Designing a minibinder against a bacterial CGGC domain-containing protein

A phenylalanine, set beside a histidine in a loop, was the landmark of this site on a bacterial CGGC domain-containing protein. Around it lay prolines, cysteines and stretches of helix. All the structures and binding effects described here were predicted by computation, and none was measured.

The target sequence: MIKKKYIIVIQCHIVKEYCSGFLCEHTFNKRVDCFSCYDSNNNLRFLSITCGGCCGRSTLRKLQDFISQAEAREKIIKNEIVVHLSSCVSFESFHGPECPHKEYISKIITEKAGLDLVYGSRLSPITEARRKKNIYKTR

The starting minibinder, 63 residues long: GKEERAQALKAFLTHQFMEQSFRQFGDKFDSLDAMGRSPEYQEARREFERFLERALKEFLANN

Each variant was made from the best design so far, called the template. The first template had no reliably modelled position on the target.

The first variant combined Gly26Glu in the binder's first helix with Leu32Gln in its second, and predicted binding was weaker. It could not be placed reliably either, so no contacts explained the loss.

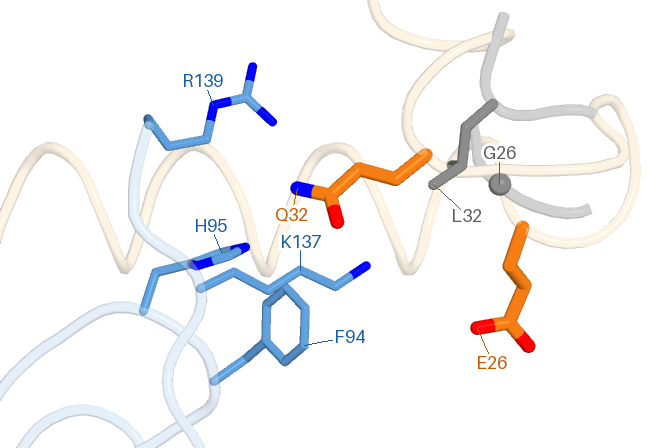
Leu32Gln and Gly26Glu with target Phe94, His95, Lys137 and Arg139, the old binder laid onto the new pose; old side chains are gray, new ones orange and target residues blue. Here and below, any dashes link polar atoms that lie close in one sampled model; the discussion ignores those that don't recur across predictions.

Asp33Glu in the second helix and Gln42Arg in the third left predicted binding about the same. With a longer acid and an added positive charge, the binder's position remained uncertain.

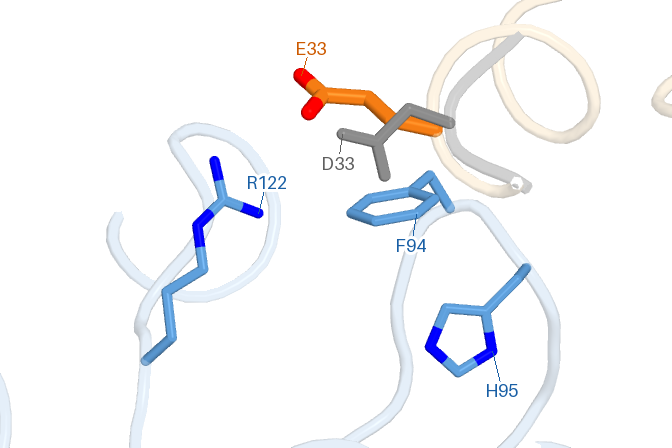
Asp33Glu with target Phe94, His95 and Arg122.

With Ala11Gln and Phe22Tyr, the binder was predicted to bind more weakly. Both changes made the first helix more polar, but there was no trustworthy interface to interpret.

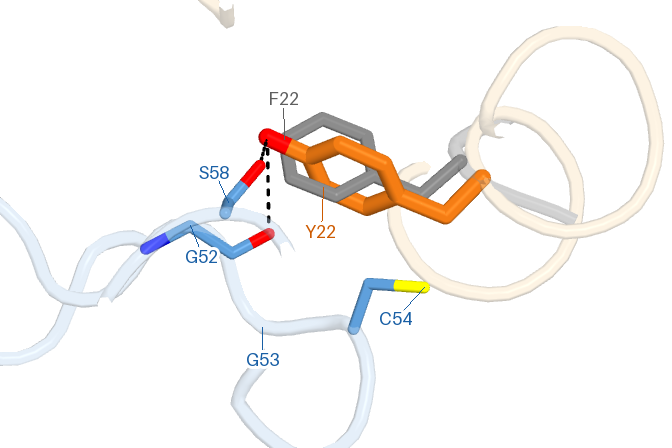
Phe22Tyr with target Cys54 and Ser58, the old binder laid onto the new pose.

Phe22Arg with Arg45Tyr also gave weaker predicted binding. In effect, an aromatic ring and a positive charge traded places between the first and third helices, and the binding arrangement stayed unresolved.

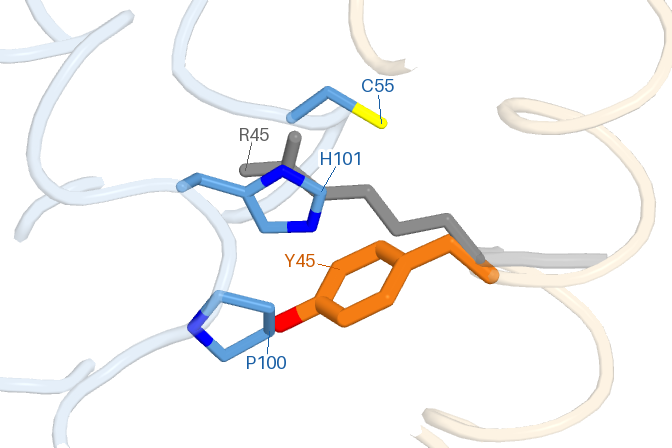
Arg45Tyr with target Cys55, Pro100 and His101, the old binder laid onto the new pose.

Next came Arg37Glu in the second helix and Arg45Phe in the third, and predicted binding was stronger. A defined interface emerged. Binder Glu37 rested against target Ile126, while Phe45 lay against the target's Glu92, Gly96, Pro97 and Tyr136. Glycine, proline and tyrosine offer good surfaces for a flat, nonpolar ring, although either change could have driven the gain. This variant became the template.

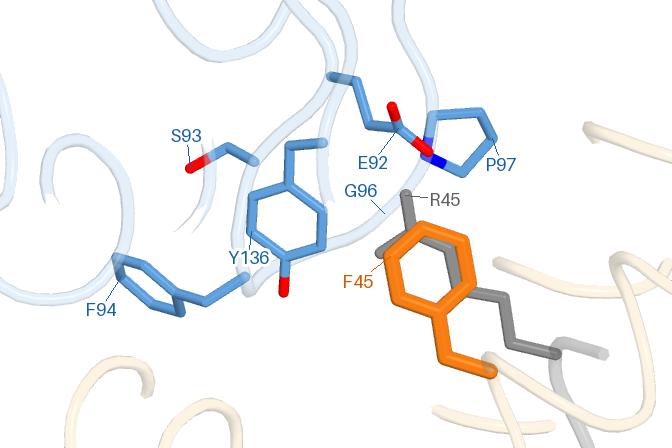
Arg45Phe with target Glu92, Gly96, Pro97 and Tyr136.

The variant with His15Phe in the first helix and Leu32Ile in the second was predicted to bind far more tightly. Binder His15 had touched target Ile14 and Pro100; phenylalanine kept both and reached Cys99 and His101. At position 32, isoleucine retained leucine's contacts with target Tyr18 and Cys19 and added Phe94, the landmark ring. Fuller hydrophobic packing probably helped, though the two contributions could not be separated. Both changes were carried forward.

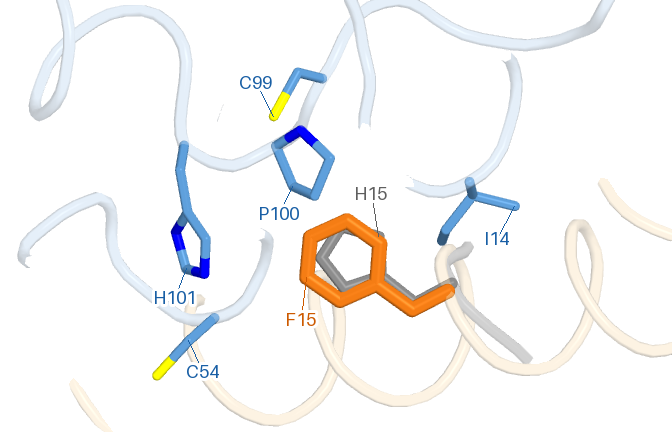
His15Phe with target Ile14, Cys99, Pro100 and His101.

Phe22Tyr and Glu37Lys together made predicted binding far weaker. In the template, Phe22 sat against the target's helical Ile14, Val15 and Tyr18, while Glu37 touched target Ile126 and had a backbone hydrogen bond with Arg130. The variant lost its defined position. A hydroxyl in a nonpolar patch may have been costly, as may a positive charge near Arg130.

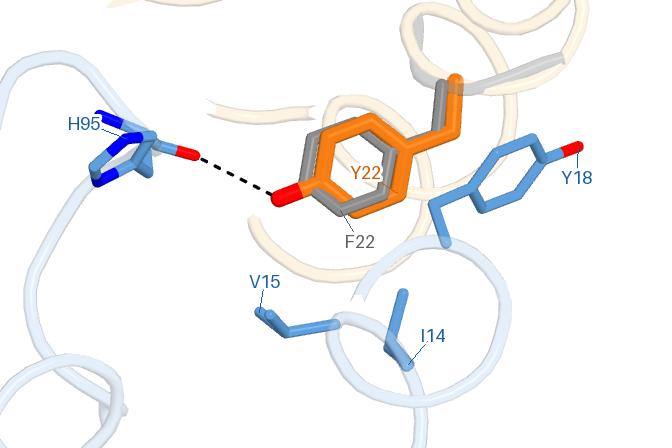
Phe22Tyr with target Ile14, Val15, Tyr18 and His95.

For Met18Tyr in the first helix and Asp33Trp in the second, the prediction was again much weaker binding. Binder Met18 had leaned on target Ile14, and Asp33 had touched target Phe94 while forming a salt bridge with Arg122. Afterwards, no dependable interface remained. The larger rings may not have fitted, and tryptophan could not replace the charge pairing.

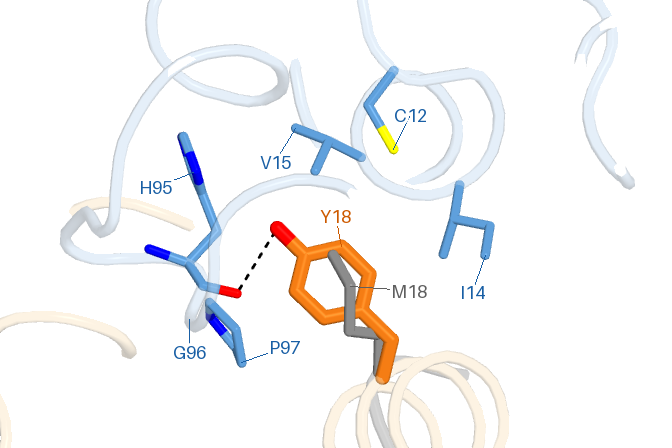
Met18Tyr with target Ile14, His95 and Pro97.

A variant carrying Phe22Trp and, in the third helix, Tyr41His was predicted to bind more weakly. Tryptophan kept phenylalanine's contacts with target Ile14, Val15 and Tyr18, and also touched His95 and hydrogen-bonded to its backbone. However, binder Tyr41's own packing and hydrogen bond with His95 were lost, as the shorter histidine only grazed target Phe94. Elsewhere, binder Phe15, Ile32 and Asp33 lost touch with target Ile14, Tyr18 and Phe94, respectively. The new hydrogen bond apparently did not offset this wider loosening.

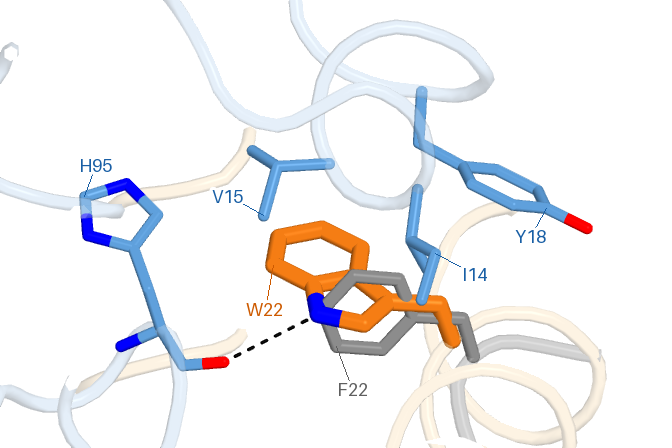
Phe22Trp with target Ile14, Val15, Tyr18 and His95.

Glu49Lys, a single change in the third helix, strengthened predicted binding. The binder's glutamate had sat close to target Glu92, negative beside negative, whereas lysine formed a salt bridge with it. Turning repulsion into attraction was the likely reason, though binder Met18 also gained contact with target Pro97. Lys49 joined the template.

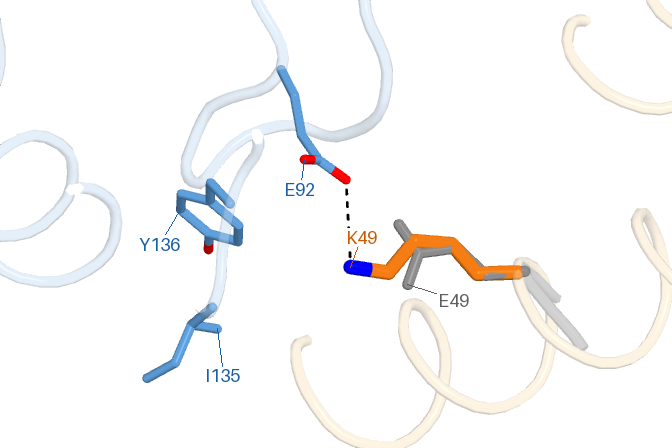
Glu49Lys with target Glu92, Ile135 and Tyr136.

With Phe15Ser, predicted binding was far weaker. The binder's ring had nestled among target Ile14, Cys54, Cys99, Pro100 and His101, and without it the binder could no longer be placed with confidence. Small, polar serine presumably left that largely nonpolar space unfilled. Because this change came alone, it gave direct evidence that position 15 mattered.

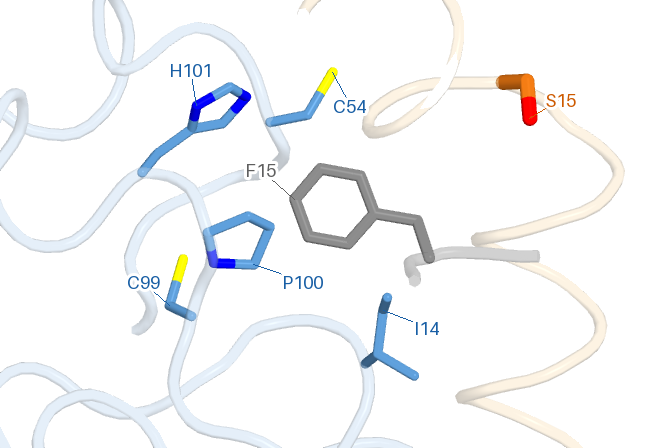
Phe15Ser with target Ile14, Cys54, Cys99, Pro100 and His101, the variant laid onto the earlier pose.

Phe51Asp and Lys57Glu, both in the third helix, made little difference to predicted binding. Neither position held a lasting contact with the target before or after, which probably explained why such drastic changes in chemistry were tolerated. The template stayed as it was.

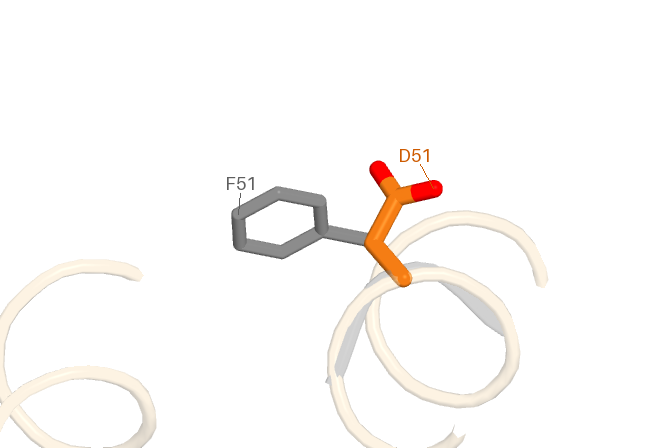
Phe51Asp, with no target residue close enough to draw.

The Asp30Pro variant was predicted to bind about as tightly as the template. This position lay in the loop between the binder's first two helices, where neither aspartate nor the more rigid proline consistently met the target. The change was not kept.

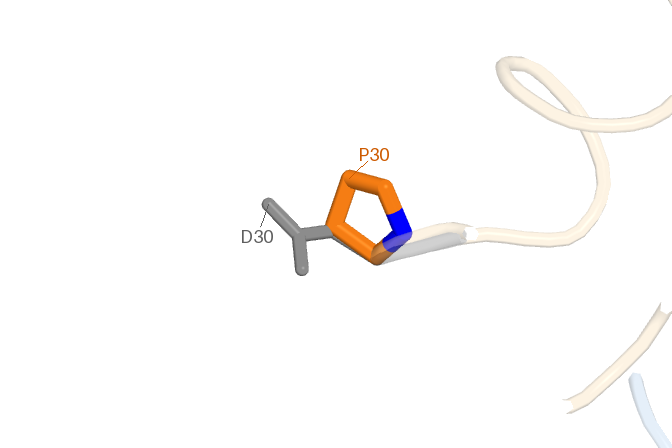
Asp30Pro, with no target residue in drawing range.

Ala6Leu, early in the first helix, left predicted binding essentially unchanged. Like alanine, leucine found no regular partner on the target, so its extra nonpolar surface apparently went unused. Alanine remained.

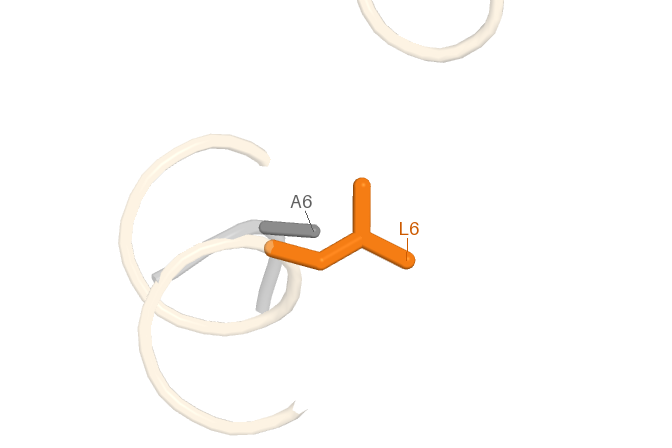
Ala6Leu, with no target residue near enough to show.

One residue along, Gln7Leu gave similar predicted binding to the template. Glutamine had hydrogen-bonded to the backbone of target Pro100, and leucine packed against that proline instead. The trade seemed roughly even, and glutamine stayed.

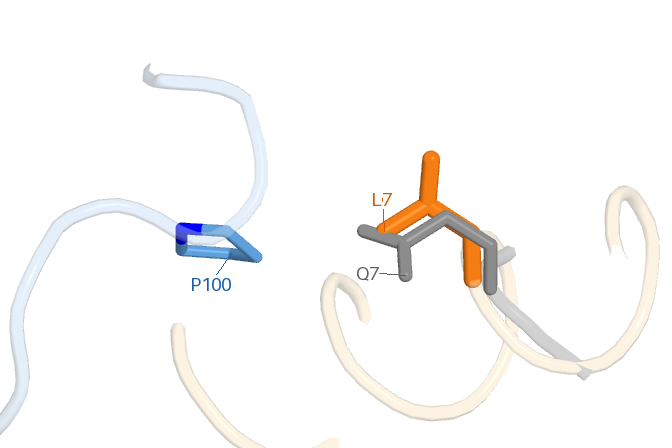
Gln7Leu with target Pro100.

With Ala11Leu and Ile32Met, the binder was predicted to bind far more weakly. Binder Ala11 had touched target Pro100, and leucine reached Cys54 and His101 as well. Methionine at position 32 kept target Tyr18 and Cys19 but exchanged Phe94 for His95, while binder Met18 lost target Pro97. Leucine may have crowded the patch used by binder Phe15, or flexible methionine may have fitted less well than branched isoleucine. Touching more residues did not guarantee a better fit.

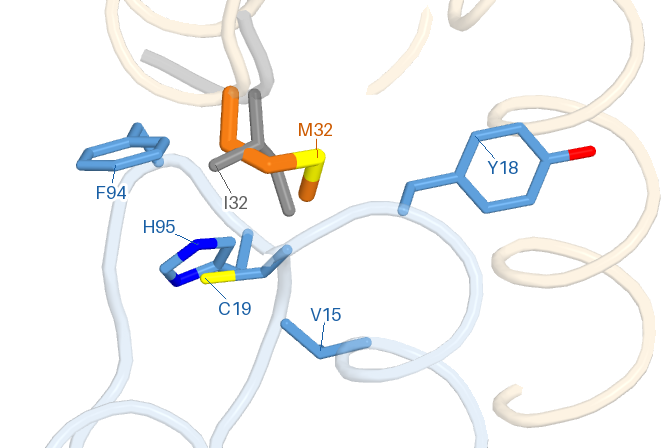
Ile32Met with target Tyr18, Cys19, Phe94 and His95.

The best design overall was therefore the template carrying His15Phe, Leu32Ile, Arg37Glu, Arg45Phe and Glu49Lys. It had a confidently modelled interface and was predicted to bind far more tightly than the starting minibinder.

Its sequence: GKEERAQALKAFLTFQFMEQSFRQFGDKFDSIDAMGESPEYQEAFREFKRFLERALKEFLANN

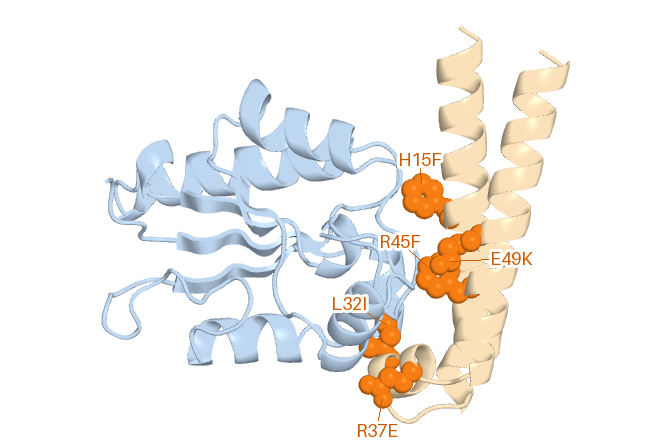
The whole final complex, with the target pale blue, the binder pale orange and the side chains that differ from the start as orange spheres.

What, then, did this target want? On the binder's first helix, the predictions favored a nonpolar face: above all Phe15, between target Ile14 and the loop around Pro100, flanked by small Ala11, Met18 and Phe22. On the second helix, they favored branched Ile32 against target Tyr18, Cys19 and Phe94, acidic Asp33 facing target Arg122, and Glu37 beside target Ile126. On the third, they favored aromatic Phe45 over target Gly96 and Pro97 and positive Lys49 opposite target Glu92, with Tyr41 and Gln42 hydrogen-bonding to the target backbone at His95 and Phe94.

The clearest things to avoid, each shown by a single change, were a small polar residue at binder position 15 and a negative charge at 49. Paired changes argued more tentatively against extra bulk at 11, 18 and 33, against replacing Phe22, Ile32 or Tyr41, and against a positive charge at 37. Changes away from the interface, at 6, 30, 51 and 57, did little for predicted binding.